# Reading a nanobody interface on a fungal glutathione peroxidase

The target is a glutathione peroxidase from Agaricomycetes, possibly a single domain of it, and the binder is a 125-residue nanobody.

Target sequence: MAAKDLVESAIQENKVTVFSKSFCPYCKAAKSLFATNFPDVKLTVYELDQRDDGGDIQSYLAEKTGQRTVPNIFINQKHIGGNDSVQALHKKGELATLVA

Starting nanobody: QVQLQESGGGLVQPGGSLRLSCAASGLTSDDYIIGWFRQAPGKEREFVAMIDLLWGITDYADSVKGRFTISRDNGKNTVYLQMDSLKPEDTAVYYCAAMDKDELDYRNEDRYDSWGQGTQVTVSS

The predicted pose of the binder on its target:
């Protein structure tokens, strides 16, 4: 219940939401991609390893999306995927369009 | 078939440095992780470092973090492990290995399909 409400509100209220773990190198890479290339775009980050409810959030995300891994990224309420997904979109120039 | 060949091992004094090379051939894409593992006498093989060839993402075992640096050349056919501030505990056979990237389980040696023959690093006190 609480994890579902948190996830759905985060996705609804923010253009870009990243569910992350602070130690994960792929999470760091995804966050760095946005910071470097889109510094004016607000990135809303949930560090699941730093939250008591992090496991519940990750379980809900797996139920919602089929993805158990981090980073787990949403843009404009759409599930984008992980680091490989956003890197690929950026290489094609499509990430700029999504965040515009 | 991915083929890997390590070089650069040797004998070094504590506090010294070595650079290991892993020459890779048969890579059909950039969708590989190259990992370094090591096995000391009487111990299980352990993860040392990895590099994601597509995005340049790296990770390290805690025991080597800050002392070892993994990198690759611009042609992406050679991966390097720069080993600084070497300790006797770093004495081991060092192996490079390759896996197809499909999960984040790169610390698990069982996920690596291709292995080099190993190069000996000896740090004598």
């Amino acid at each position: 219940m609480a994890a579902k409400d948190l996830v759905e509100s985060a996705i609804q209220e923010n253009k870009v939401t990243v569910f992350s773990k602070s130690f994960c190198p792929y999470c760091k890479a995804a966050k760095s991609l946005f910071a470097t290339n889109f510094p004016d775009v607000k990135l809303t980050v949930y560090e699941l390893d730093q939250r008591d409810d992090g496991g519940d959030i990750q379980s809900y995300l797996a139920e919602k999306t089929g993805q158990r891994t981090v980073p787990n990224i949403f843009i404009n309420q759409k599930h984008i995927g992980g680091n490989d997904s956003v890197q690929a979109l950026h290489k094609k120039g499509e990430l700029a369009t999504l965040v515009a | 078939q991915v083929q890997l060949q390590e070089s650069g091992g040797g004998l070094v004094q504590p506090g010294g440095s070595l650079r290991l090379s892993c020459a890779a051939s048969g890579l059909t894409s950039d969708d590989y992780i190259i990992g370094w593992f090591r096995q000391a006498p009487g111990k299980e093989r352990e993860f040392v470092a990895m590099i994601d060839l597509l995005w340049g993402i790296t990770d390290y075992a805690d025991s080597v973090k800050g002392r070892f640096t993994i990198s690759r050349d611009n042609g992406k056919n050679t991966v390097y492990l720069q080993m600084d501030s070497l300790k006797p505990e770093d004495t081991a056979v060092y192996y490079c290995a390759a896996m197809d990237k499909d999960e984040l389980d790169y610390r698990n040696e069982d996920r690596y399909d291709s292995w080099g023959q190993g190069t000996q690093v000896t740090v004598s006190s």

The site lies on the target's helices. Pro25, Tyr26 and Ala29 offer a largely nonpolar patch, while Asp84 and Gln87 offer polar partners. Numbering runs sequentially along each chain, without an antibody scheme.

In the starting nanobody's CDR2 loop, Ile57 covers that patch, Asp59 rests against target Pro25, and Asp52 packs against and hydrogen-bonds to target Tyr26. Trp55 hydrogen-bonds to target Asp84 and leans on target Gln87. From CDR3, Lys101 forms a salt bridge with target Asp84, and Leu104 lies against target Tyr26.

All structures and binding effects here are computed rather than measured. Each design carries mutations in the nanobody and is compared with the parent sequence, meaning the best design so far.

## 1. p.Tyr106Phe

The p.Tyr106Phe mutation is predicted to be roughly affinity-neutral. Tyr106, in CDR3, only grazes target Pro25 and Tyr26, whereas phenylalanine settles against both. The closer packing brings no clear gain, and the hydroxyl appears dispensable. The parent sequence stays.

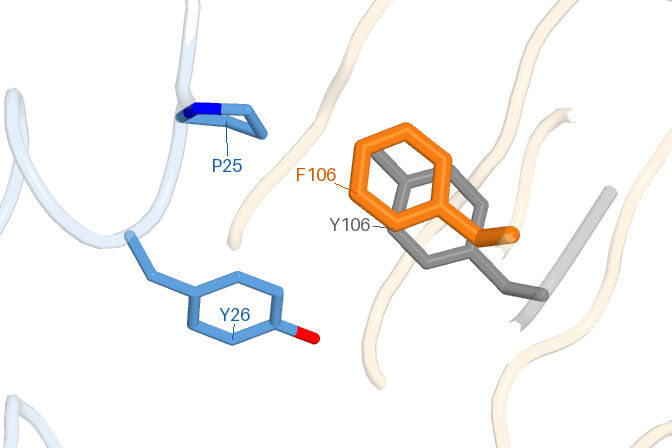
The p.Tyr106Phe mutation beside target Pro25 and Tyr26, with the old side chain gray, the new one orange and target residues blue. These views use one predicted model apiece and draw its polar contacts as dashes; the discussion ignores those that don't recur across predictions.

## 2. p.Ile57Arg

The predicted effect of p.Ile57Arg on binding is unfavorable. Isoleucine fits against target Pro25, Tyr26 and Ala29, but with arginine the nanobody has no reliable placement. A long, charged side chain probably suits this nonpolar patch poorly, and the mutation is dropped.

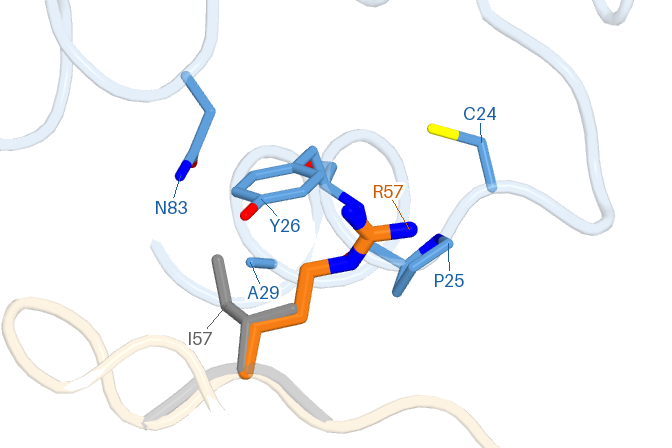
The p.Ile57Arg variant overlaid on the parent pose, near target Pro25, Tyr26 and Ala29.

## 3. p.Asp52Asn + p.Ile57Phe + p.Asp59Ser + p.Tyr106Asp

The nanobody bearing these mutations is expected to bind less well than the parent sequence, which is kept. Together they alter the hydrogen-bond partner of target Tyr26, enlarge residue 57, shorten a neighbor of target Pro25 and swap a ring for a charge. The pose becomes uncertain, and no single mutation can be blamed.

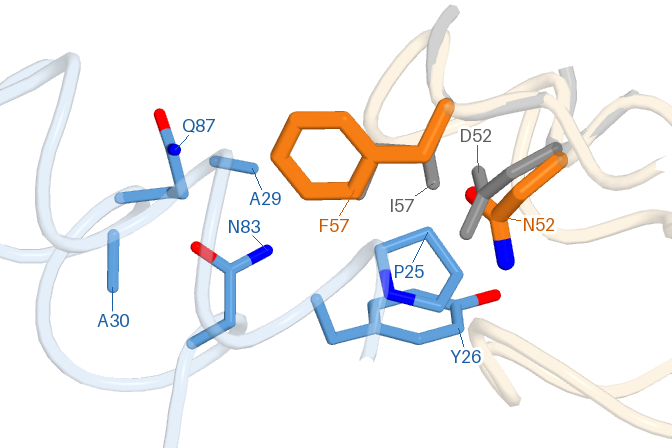
The p.Ile57Phe and p.Asp52Asn mutations overlaid on the parent pose, near target Pro25, Tyr26 and Ala29.

## 4. p.Ile57Met

Should the nanobody carry p.Ile57Met, its predicted affinity falls. Methionine is nonpolar, yet no dependable pose replaces isoleucine's fit on target Pro25, Tyr26 and Ala29. Hydrophobicity alone seems insufficient, perhaps because a flexible, unbranched chain has the wrong shape. Ile57 stays.

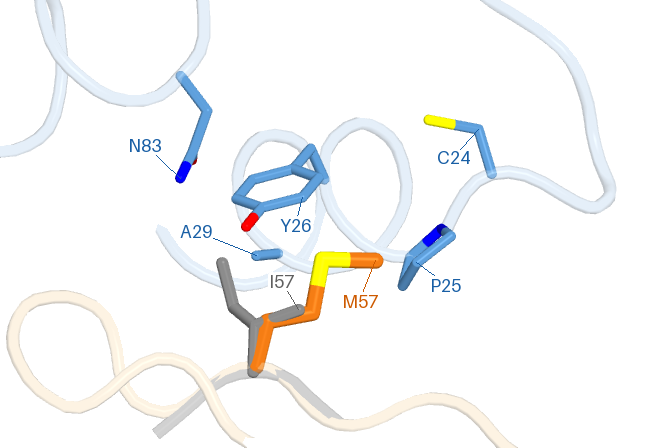
The p.Ile57Met variant overlaid on the parent pose, beside target Pro25, Tyr26 and Ala29.

## 5. p.Asp52Glu + p.Ile57Trp + p.Asp59Asn + p.Leu104Met

When these mutations are introduced, the modelled complex is weaker. All the replaced residues touch target Pro25 or Tyr26, and the variant finds no settled position. Added length or bulk at 52 and 57 could crowd the patch, though the effects cannot be separated here. None is carried forward.

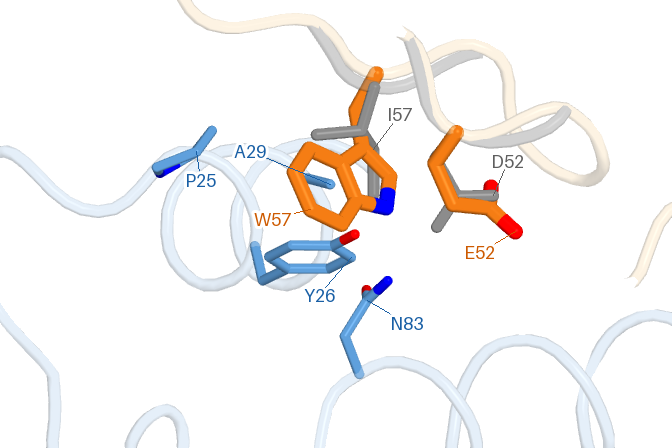
The p.Ile57Trp and p.Asp52Glu mutations overlaid on the parent pose, near target Pro25, Tyr26 and Ala29.

## 6. p.Ile57Ser

Predicted binding is impaired in the p.Ile57Ser variant, which is set aside. Serine is small and polar, so it probably cannot cover target Pro25, Tyr26 and Ala29 as isoleucine does. Its contacts cannot be read, because the pose is unreliable.

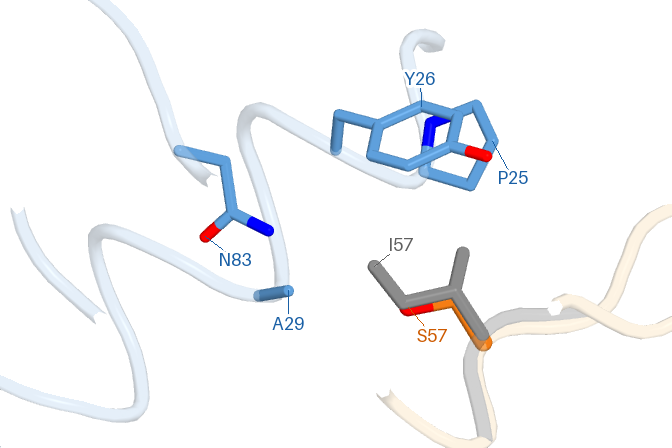
The p.Ile57Ser variant overlaid on the parent pose, facing target Pro25, Tyr26 and Ala29.

## 7. p.Asp52Glu

On its own, p.Asp52Glu is predicted to reduce affinity. Asp52 both packs against and hydrogen-bonds to target Tyr26. Glutamate keeps the charge but adds a methylene, and the docking becomes doubtful. Hydrogen bonds depend on distance and angle, so the extra reach plausibly misplaces the carboxylate. Asp52 is retained.

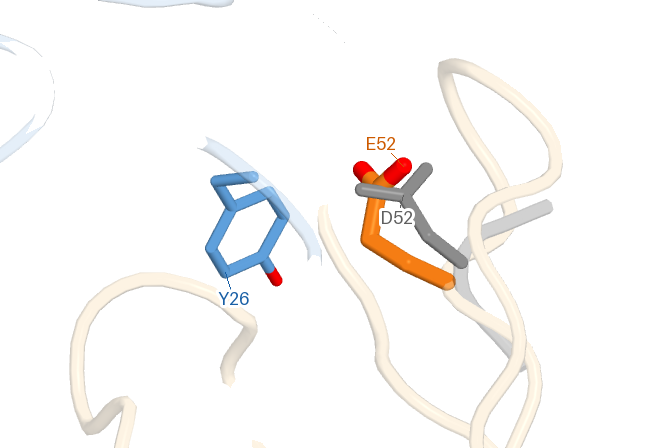
The p.Asp52Glu mutation next to target Tyr26.

## 8. p.Ile57Trp

The computed effect of p.Ile57Trp alone is unfavorable. Tryptophan offers ample nonpolar surface for target Pro25, Tyr26 and Ala29, but yields no trustworthy pose. Its broad ring system may not fit the space that isoleucine occupies. The parent sequence is unchanged.

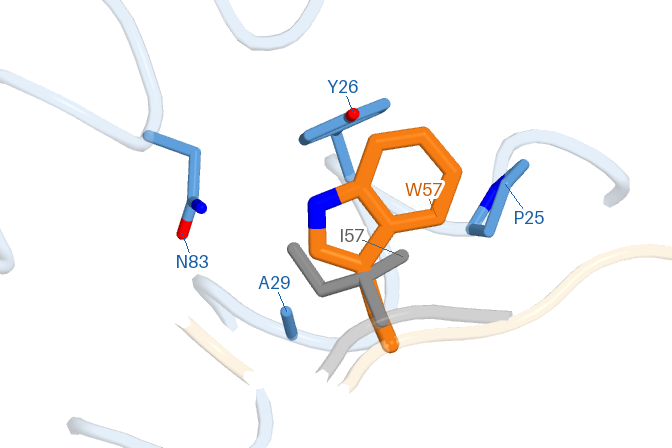
The p.Ile57Trp variant overlaid on the parent pose, near target Pro25, Tyr26 and Ala29.

## 9. p.Ile57Glu + p.Thr58Pro + p.Lys101Tyr + p.Leu104Tyr

This design is predicted to hold the target less well than the parent sequence, and is discarded. It puts a charge at 57, constrains the backbone at 58, which only brushes target Pro25, and enlarges a neighbor of target Tyr26. Tyrosine at 101 also cannot form a salt bridge with target Asp84. Any of these could explain the unresolved pose.

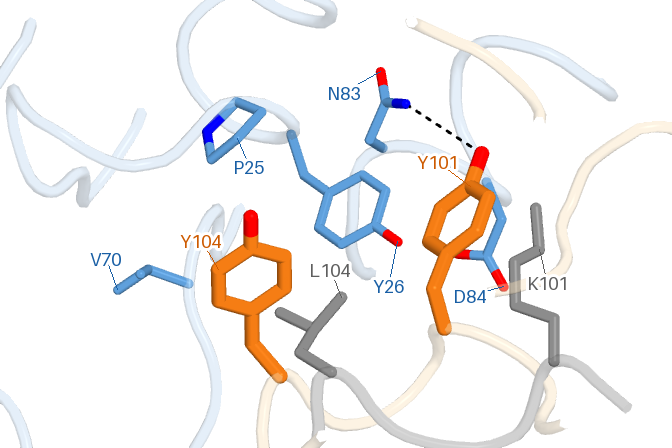
The p.Leu104Tyr and p.Lys101Tyr mutations near target Pro25, Tyr26 and Asp84.

## 10. p.Ile57Leu

With p.Ile57Leu, affinity is expected to fall. Leucine has the same atoms as isoleucine but branches one carbon farther from the backbone. Even this leaves the placement over target Pro25, Tyr26 and Ala29 uncertain, suggesting that branching at the beta carbon matters. Ile57 remains.

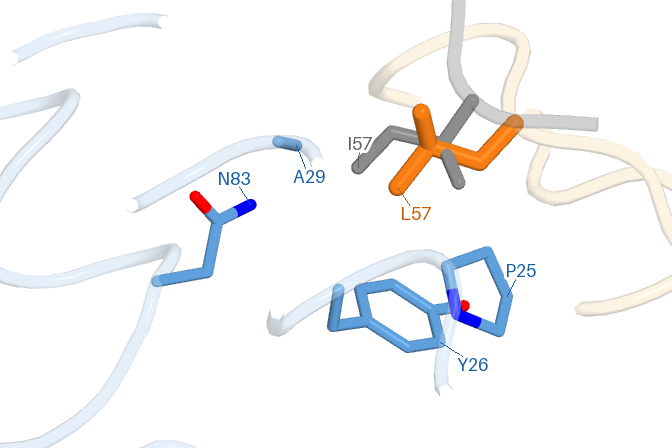
The p.Ile57Leu mutation beside target Pro25, Tyr26 and Ala29.

## 11. p.Lys101Arg

Introducing p.Lys101Arg makes the modelled complex tighter. Both side chains form a salt bridge with target Asp84, so the contact itself does not explain the gain. Arginine's flat guanidinium group can offer a carboxylate paired hydrogen bonds, which may improve the geometry. This design becomes the parent sequence.

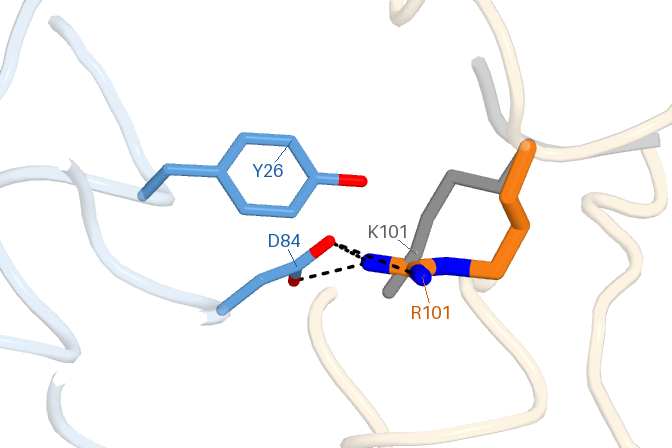
The p.Lys101Arg mutation with target Asp84 and Tyr26.

## 12. p.Ile33Leu + p.Ile57Lys + p.Leu104Asp + p.Tyr106Phe

Predicted binding is severely impaired in this variant, which is dropped. In the parent sequence, Ile33 of CDR1 skims target Tyr26, while Ile57, Leu104 and Tyr106 pack against it. No credible pose emerges after the changes. Placing charges at 57 and 104 may disrupt that packing, and Asp104 might repel target Asp84, but neither effect is isolated.

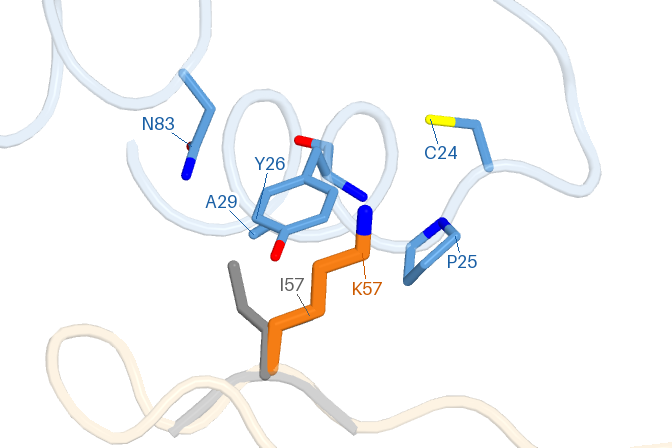
The p.Ile57Lys mutation overlaid on the parent pose, near target Pro25, Tyr26 and Ala29.

## 13. p.Asp100Arg

The p.Asp100Arg mutation is about neutral for predicted affinity. Although it reverses a charge right beside Arg101 in CDR3, neither side chain makes lasting contact with the target. Positive charge apparently does little without a partner in reach. The parent sequence keeps Asp100.

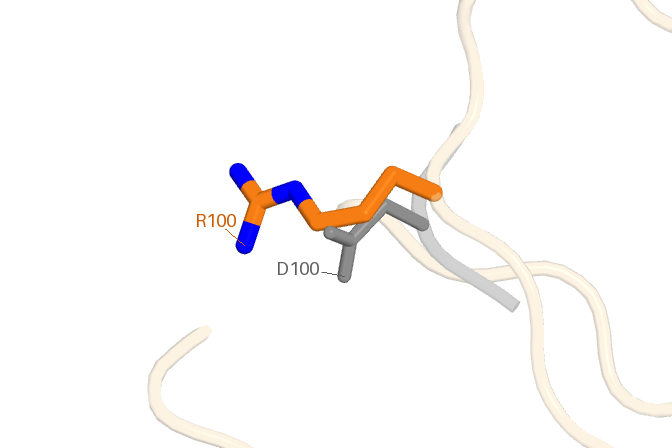
The p.Asp100Arg mutation, with no target residue close enough to be drawn.

## 14. p.Asp52Ser + p.Ile57Thr + p.Arg101Ala + p.Leu104Val

The predicted effect of this combination is strongly unfavorable, and the parent sequence stands. It removes the carboxylate that bonds to target Tyr26 and the charge that pairs with target Asp84, while shrinking the packing residues at 57 and 104. Threonine keeps beta branching but adds polarity. The pose is indeterminate, and the individual costs are unknown.

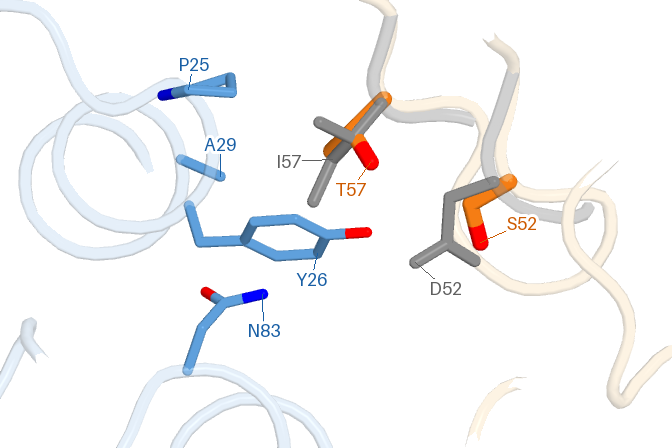
The p.Ile57Thr and p.Asp52Ser mutations overlaid on the parent pose, near target Pro25, Tyr26 and Ala29.

## 15. p.Tyr106Asn

The nanobody bearing p.Tyr106Asn is expected to bind more weakly than the parent sequence. Tyr106 lies against target Tyr26, whereas the small, polar asparagine gives no secure pose. Since phenylalanine is tolerated in design 1, the ring seems to be the useful part. Tyr106 is kept.

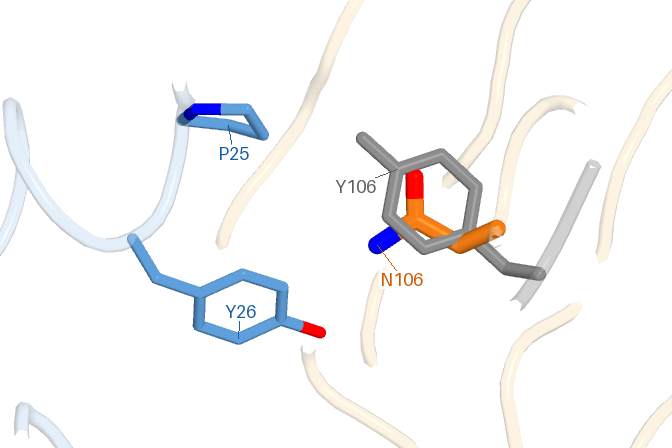
The p.Tyr106Asn mutation near target Pro25 and Tyr26.

## 16. p.Gly56Asp + p.Ile57Val + p.Thr58Leu + p.Arg107Leu

With these mutations, predicted affinity rises. Val57 still packs on target Pro25 and Tyr26, though here it loses target Ala29. Residue 58 only brushes target Pro25 before and after, and neither 56 nor 107 makes a steady contact. Elsewhere in the nanobody, Met50 now meets target Tyr26 and Trp55 reaches target Ala88.

Valine is nonpolar and beta-branched like isoleucine, which may be why it is accommodated. The gain could reflect a resettling of CDR2, but no single mutation can take the credit. All four enter the parent sequence.

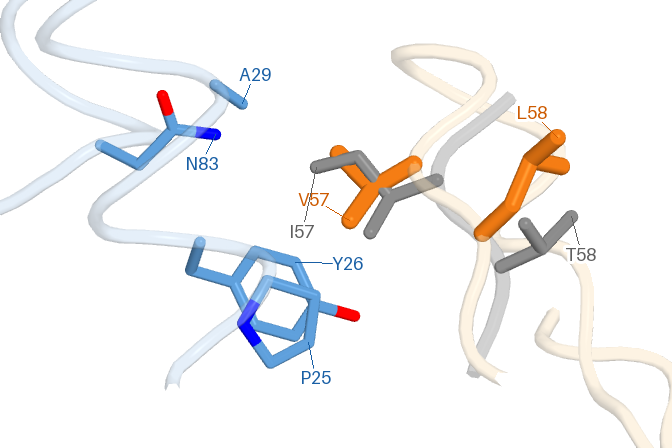
The p.Ile57Val and p.Thr58Leu mutations beside target Pro25, Tyr26 and Ala29.

## 17. p.Asp52Glu + p.Val57Ser + p.Arg101Lys + p.Leu104Ile

When this set is introduced, the modelled complex is far weaker. Contacts with target Pro25, Tyr26 and Asp84 are all at stake, and no convincing pose remains. Glu52, Ser57 and Lys101 each compare poorly in earlier single-mutation comparisons, so their costs may accumulate. Ile104 cannot be judged separately, and the set is discarded.

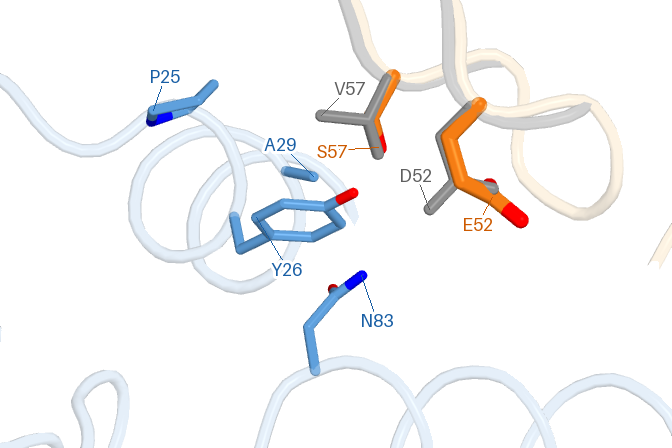
The p.Val57Ser and p.Asp52Glu mutations overlaid on the parent pose, near target Pro25, Tyr26 and Ala29.

## 18. p.Leu104Arg

Predicted binding improves with p.Leu104Arg. Leucine packs on target Tyr26; arginine preserves that contact and adds a salt bridge with target Asp84. Its long side chain probably suits a position that borders both an aromatic ring and a carboxylate.

Nanobody Trp55 also gains packing on target Asp84. The design comes out ahead even though nanobody Tyr106 leaves target Tyr26 and framework Lys65 approaches the like-charged target Lys28. Arg104 is carried forward.

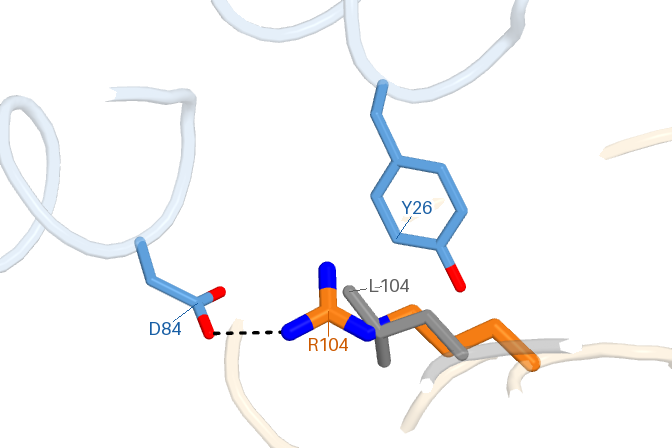
The p.Leu104Arg mutation with target Tyr26 and Asp84.

## What the target asks of a binder

Design 18 is the best overall, with a confidently modelled interface and predicted binding far better than the start. It carries p.Gly56Asp + p.Ile57Val + p.Thr58Leu + p.Lys101Arg + p.Leu104Arg + p.Arg107Leu.

Final nanobody: QVQLQESGGGLVQPGGSLRLSCAASGLTSDDYIIGWFRQAPGKEREFVAMIDLLWDVLDYADSVKGRFTISRDNGKNTVYLQMDSLKPEDTAVYYCAAMDRDERDYLNEDRYDSWGQGTQVTVSS

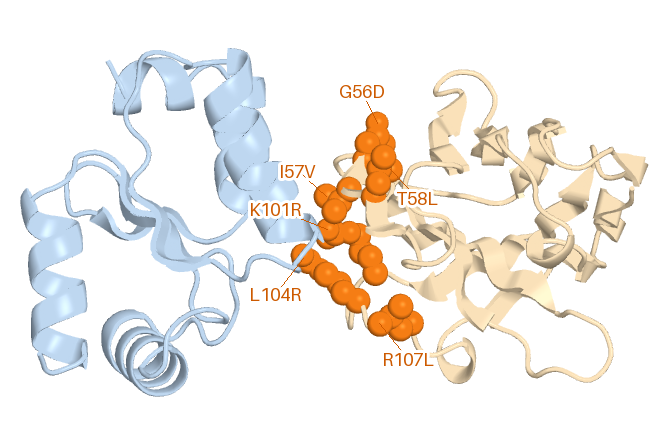
The whole final complex, with the target pale blue, the nanobody pale orange and side chains that differ from the start as orange spheres.

Over target Pro25, Tyr26 and Ala29, the predictions favor a compact, nonpolar, beta-branched residue at nanobody position 57: isoleucine, or valine, which touches all three in the final model. They also favor the short Asp52 as a hydrogen-bond partner for target Tyr26, and an aromatic ring at 106, which ends up against target Pro25 along with nanobody Asp59.

At target Asp84, they favor arginine at both 101 and 104, with the latter also packing on target Tyr26. Nanobody Trp55 hydrogen-bonds to the same aspartate and extends across target Gln87, Ala88 and Lys91, although no design tests its replacement.

The predictions argue against bulky, charged, small polar or differently branched side chains at 57, a longer acid at 52, and a small polar residue at 106. They favor adding positive charge where it can reach target Asp84, and show no benefit from placing it out of contact.